# Designing a minibinder for an LCCL domain-containing protein

A tryptophan on a short helix is the landmark of this site, with a second tryptophan, a leucine, a valine and two lysines close by. The target is an LCCL domain-containing protein from Cordycipitaceae, possibly just one domain of it, and the binder is a 65-residue minibinder.

Target sequence: MAAPESITLRNLTGRWRMNAALSDPYDEMLKAQGVSWLWRKVLVKSGAELWVTQTNENGVDHIVIHGKSSNGLPDSKEDRIVNGTWKELNFPIFGKIRGSTRWVKRDELPSTWLTEDMLLDDDRVILMETIQLNINTNTKQVNGFRNVKGERRYVRHVEVLNEDKKVIRVRLVYDYLGPLE

Starting binder: DPEDLSQEELLELLRAVRGLAKEEGDEEMVKRLSQLYEKIRNGNTSFNEKAIKVMREYIDMIEAQ

That tryptophan is the target's W39. At the start, binder helix 1 lies against it and its neighbours L38 and V42, while helix 3 meets the target's W37 and K41. Nothing here was measured in a lab: both the structures and the effects of each change are computed predictions.

## 1. I62Y

What happens when tyrosine replaces an isoleucine near the end of binder helix 3? I62Y ranks worse. I62 rests against the target's K45, whereas the variant cannot be placed reliably on the target. The ring may be too bulky here.

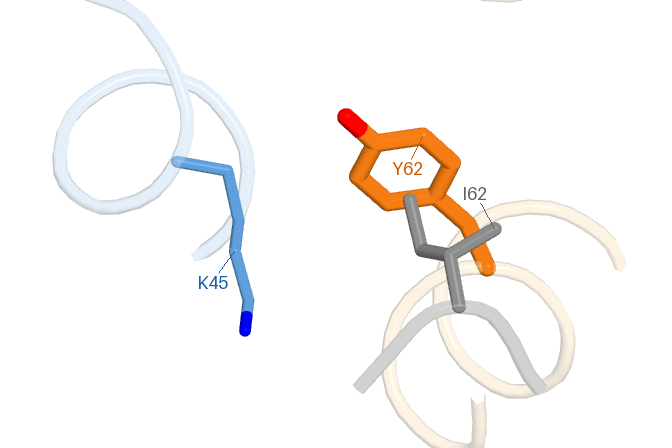
I62Y beside the target's K45, with the old side chain in gray, the new one in orange and target residues in blue. Each close-up shows one of several predicted models, with close polar atoms joined by dashes; some don't hold up in repeat predictions, and the text doesn't count them.

## 2. I59N

Can a polar side chain of similar size stand in for binder I59? The predicted effect of I59N is negative. Isoleucine lies against the target's W37 and K41, and with asparagine no dependable arrangement emerges. An amide probably makes a poor partner for an indole ring and the hydrocarbon stem of a lysine.

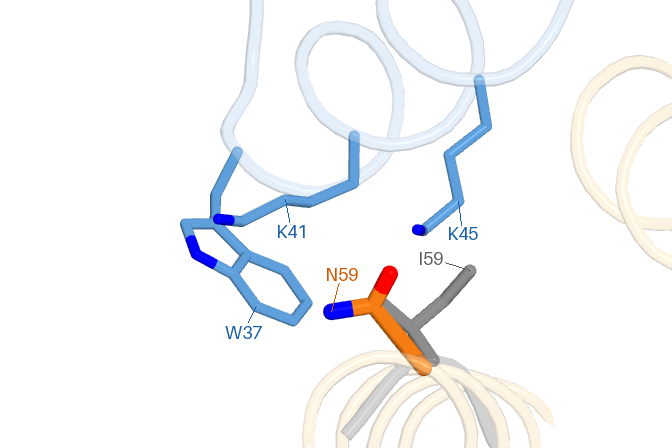
I59N, overlaid on the earlier design's pose, with the target's W37, K41 and K45.

## 3. L5F

How does an aromatic ring fare in the binder's opening loop? L5F brings a large predicted gain and is carried forward. Leucine only grazes the target's S36, while phenylalanine settles against S36, L38 and W39. Binder E9 also gains a hydrogen bond to W39, although binder E23 loses its bond to the target's S70. Covering more of the hydrophobic patch likely outweighs that loss.

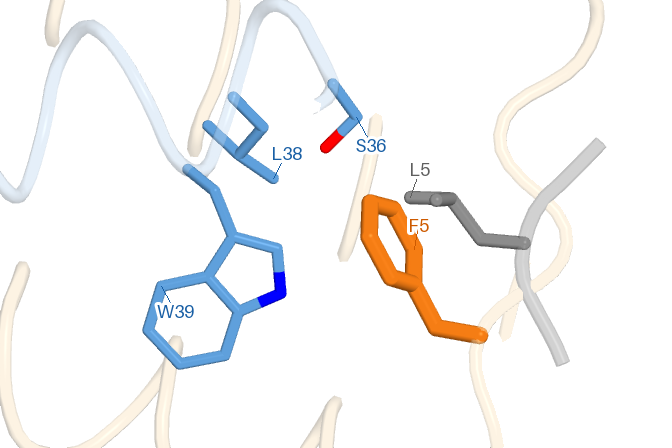
L5F with the target's S36, L38 and W39.

## 4. D60K

What does reversing the charge at binder position 60 do? D60K ranks better and joins F5 in the best design so far. Aspartate hardly reaches the target's W37, but lysine lies against it. Its length and positive charge may both suit the electron-rich ring.

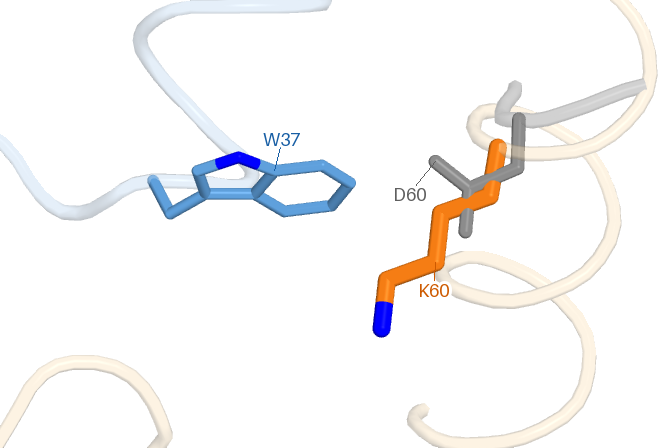
D60K beside the target's W37.

## 5. K60M

Could methionine, long and flexible but uncharged, take that lysine's place? K60M ranks far worse. Both side chains meet the target's W37, so the contacts do not explain the gap. The positive charge may be what counts.

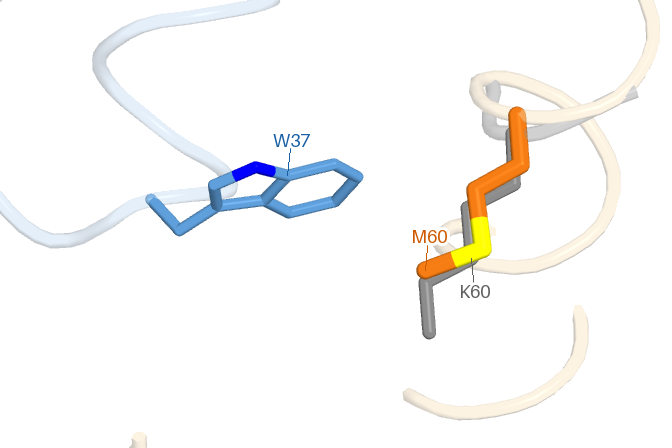
K60M beside the target's W37.

## 6. L13K

What about a lysine at position 13 of binder helix 1? L13K is a large predicted loss. Leucine nestles among the target's L38, W39 and V42, and the variant has no trustworthy docked position. Burying a charge among these nonpolar groups is probably costly.

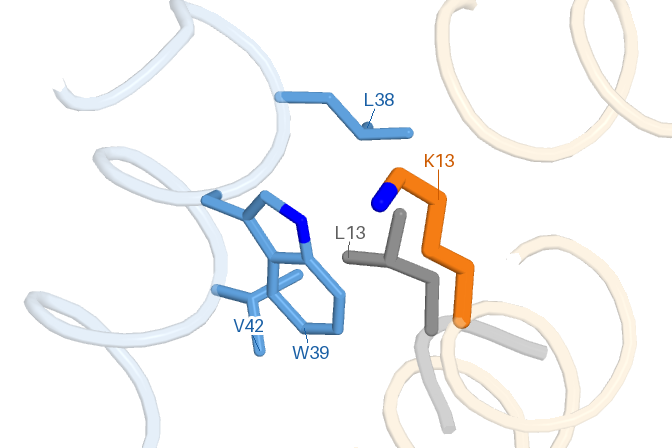
L13K with the target's L38, W39 and V42.

## 7. K60F

Would a ring at binder position 60 suit the tryptophan opposite? The predicted effect of K60F is strongly negative. Like lysine and methionine, phenylalanine contacts the target's W37, which again suggests that touching this ring is not enough.

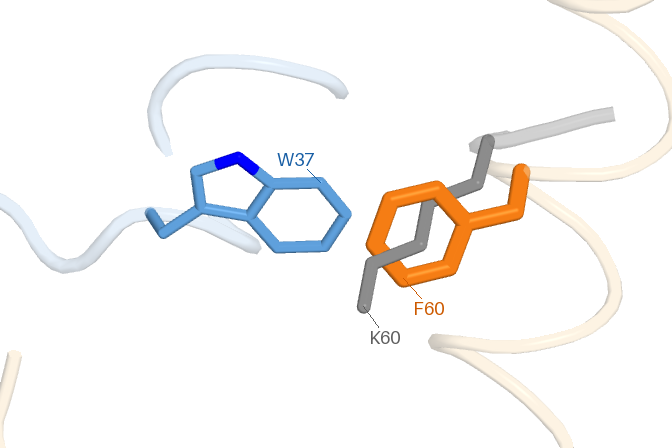
K60F beside the target's W37.

## 8. E9A

What follows from trimming binder E9 to alanine? E9A ranks worse. Glutamate leans on the target's W39 and hydrogen-bonds to it, while alanine only brushes it. Binder L13 also loses the target's V42. New contacts from binder E12 to target P92 and from binder I62 to target K45 apparently do not compensate.

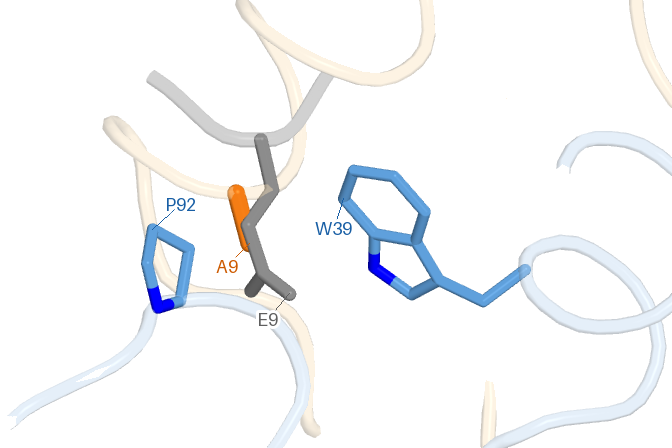
E9A with the target's W39 and P92.

## 9. V17I

Does one more carbon at binder position 17 matter? V17I ranks about the same, and valine stays. Isoleucine makes fuller contact with the target's V42, and binder I62 meets target K45, but binder L13 loses V42. Contact seems to be redistributed with no net benefit.

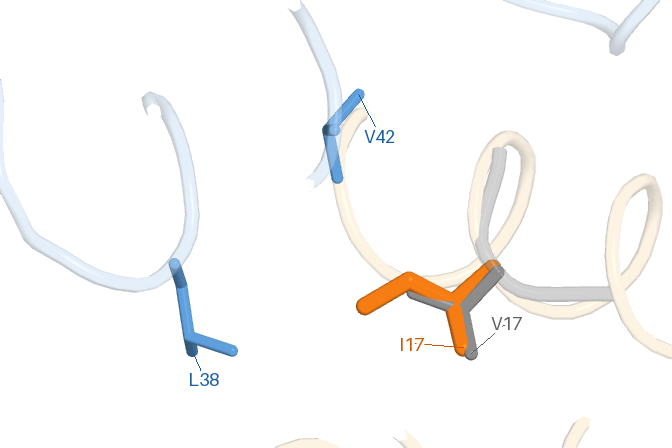
V17I with the target's L38 and V42.

## 10. K60W

How does tryptophan, the largest side chain, do at binder position 60? K60W is a predicted loss. Lysine's contact with the target's W37 disappears, and the new ring finds no lasting partner. The contacts leave unexplained why this costs less than methionine or phenylalanine.

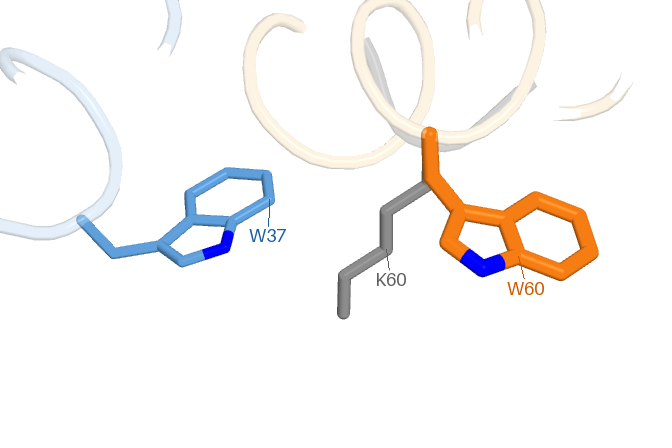
K60W with the target's W37.

## 11. E12F+L13F

What if two neighbours on binder helix 1 both become phenylalanine? E12F+L13F ranks far worse. F12 keeps glutamate's contacts with the target's W39 and P74, while F13 keeps L38 and W39 but loses V42. Binder F5 and E9 both let go of W39, hydrogen bond included. The rings may crowd the tryptophan, though neither change can be blamed alone.

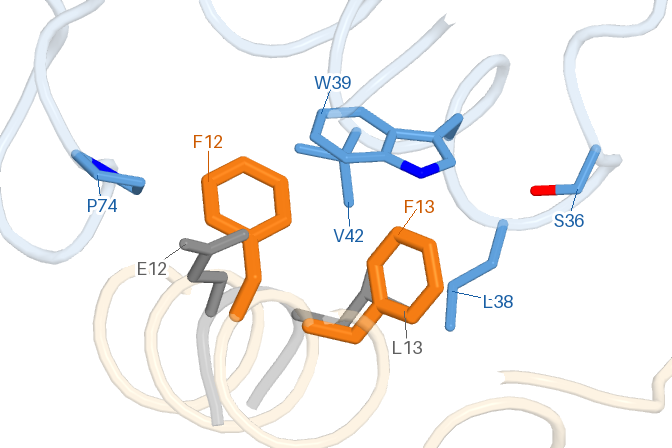
E12F+L13F with the target's S36, L38, W39, V42 and P74.

## 12. L13D

Can binder position 13 take a short acidic side chain? L13D has a strongly negative predicted effect. Where leucine meets the target's L38, W39 and V42, aspartate yields no convincing complex. Together with L13K, this suggests that the patch tolerates neither charge.

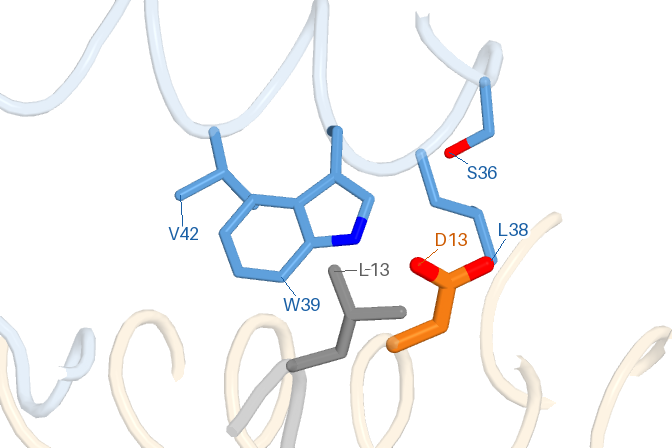
L13D with the target's S36, L38, W39 and V42.

## 13. E12M+G19S

How do methionine at binder position 12 and serine at 19 fare together? E12M+G19S ranks better and becomes the best design so far. M12 touches the target's W39 and P74 as glutamate did, but offers those rings a nonpolar surface. S19 rests on the target's N71, which glycine scarcely reached. Either change, or both, could account for the gain.

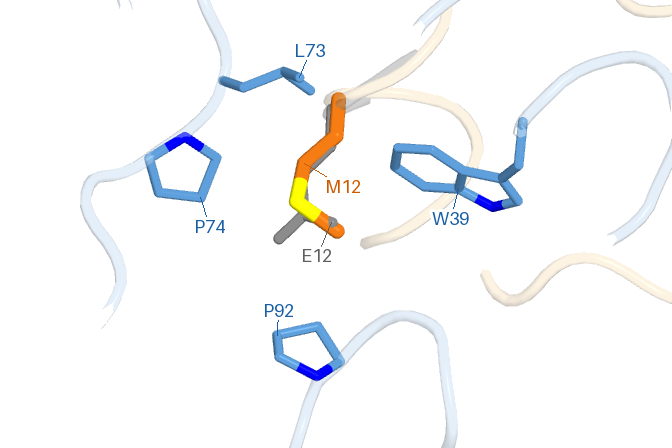
E12M with the target's W39, L73, P74 and P92.

## 14. L20F

What does a ring do at binder position 20? L20F leaves the ranking essentially unchanged and is not kept. Leucine contacts the target's K45, and phenylalanine adds V42 and N71, while binder I62 also reaches K45. However, binder A16 loses V42 and binder E63 loses its salt bridge to K45, so the effects may cancel.

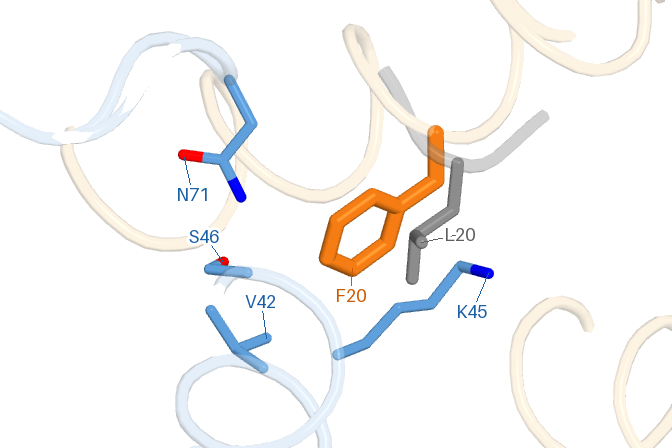
L20F with the target's V42, K45, S46 and N71.

## 15. E63D

Does the length of the acid at binder position 63 matter? The predicted effect of E63D is about neutral, so glutamate remains. Aspartate no longer lies along the target's K41, but it preserves the salt bridges to K41 and K45. Charge pairing seems to work at either length.

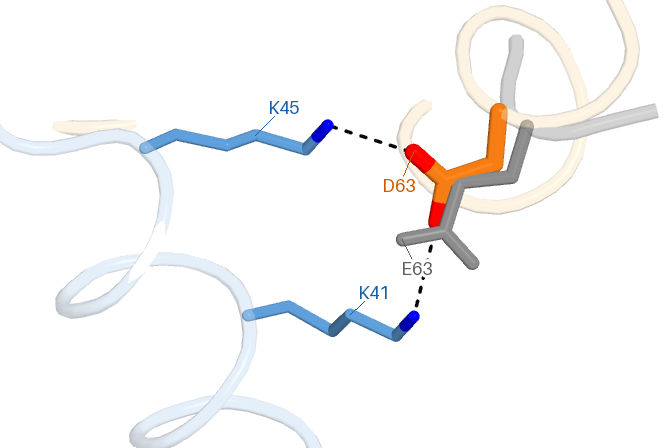
E63D with the target's K41 and K45.

## 16. L13F+R15T

What if phenylalanine at binder position 13 comes with threonine at 15? L13F+R15T is a large predicted loss. F13 retains leucine's contacts with the target's L38, W39 and V42. T15 gives up arginine's hydrogen bond to the backbone of target G72 and merely skims N71 and G72. Binder F5 and E9 no longer rest against W39, and binder E63 loses its salt bridge to target K45.

Both variants containing F13 disturb the contacts around W39, which casts suspicion on the ring, but neither isolates it.

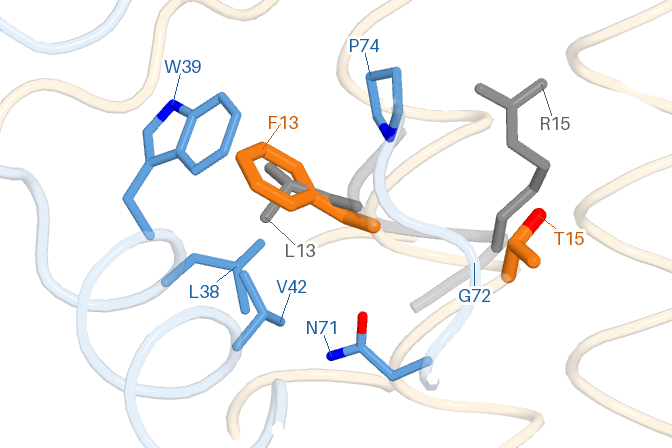
L13F+R15T with the target's L38, W39, V42, N71, G72 and P74.

## 17. M12I

Can a branched side chain replace the binder's M12? M12I ranks about level, and methionine stays. Both meet the target's W39 and P74, so this spot appears to accept either nonpolar shape.

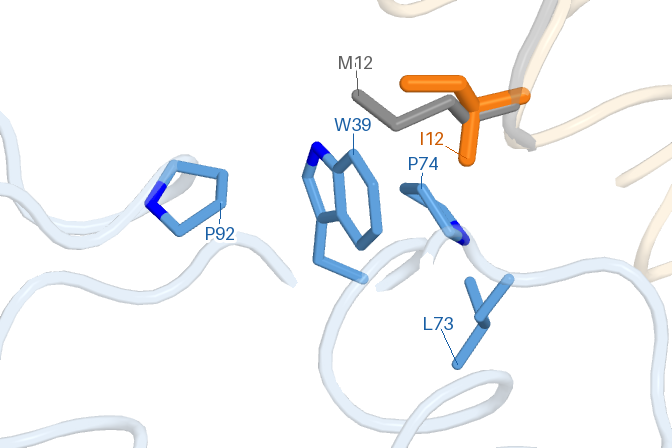
M12I with the target's W39, L73, P74 and P92.

## The final design

The best design overall carries L5F+E12M+G19S+D60K. It ranks far better than the start, and its interface is predicted with confidence.

Final binder: DPEDFSQEELLMLLRAVRSLAKEEGDEEMVKRLSQLYEKIRNGNTSFNEKAIKVMREYIKMIEAQ

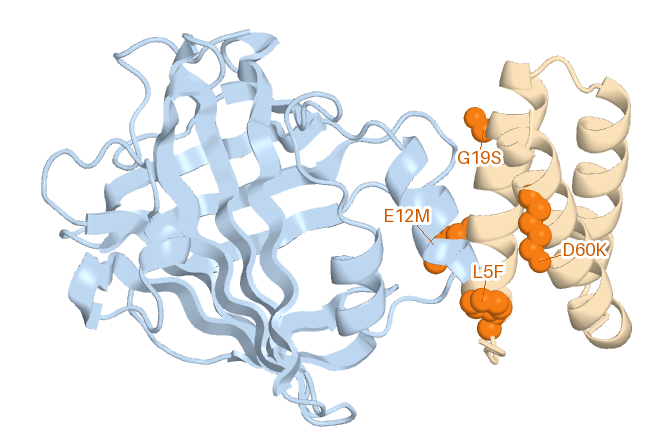
The final complex, with the target in pale blue, the binder in pale orange and the side chains that differ from the start as orange spheres.

## What this target wants

The predictions favor close nonpolar cover for the target's L38, W39 and V42, with phenylalanine at binder position 5 and leucine at 13, supported by a glutamate at 9 that hydrogen-bonds to W39. Methionine or isoleucine fits binder position 12, against the target's W39 and P74, although the gain there appears only together with serine at 19. Binder S19, R15 and A16 engage the target's loop from N71 to L73.

On binder helix 3, the predictions favor isoleucine at 59 and lysine at 60 against the target's W37, and accept either acid at 63 facing its K41 and K45.

They disfavor a charge at binder position 13, and possibly a ring there, as well as alanine at 9, asparagine at 59, tyrosine at 62, and methionine, phenylalanine or tryptophan at 60. The larger side chains tried at 17 and 20 add contacts while others are lost, with no predicted gain in binding.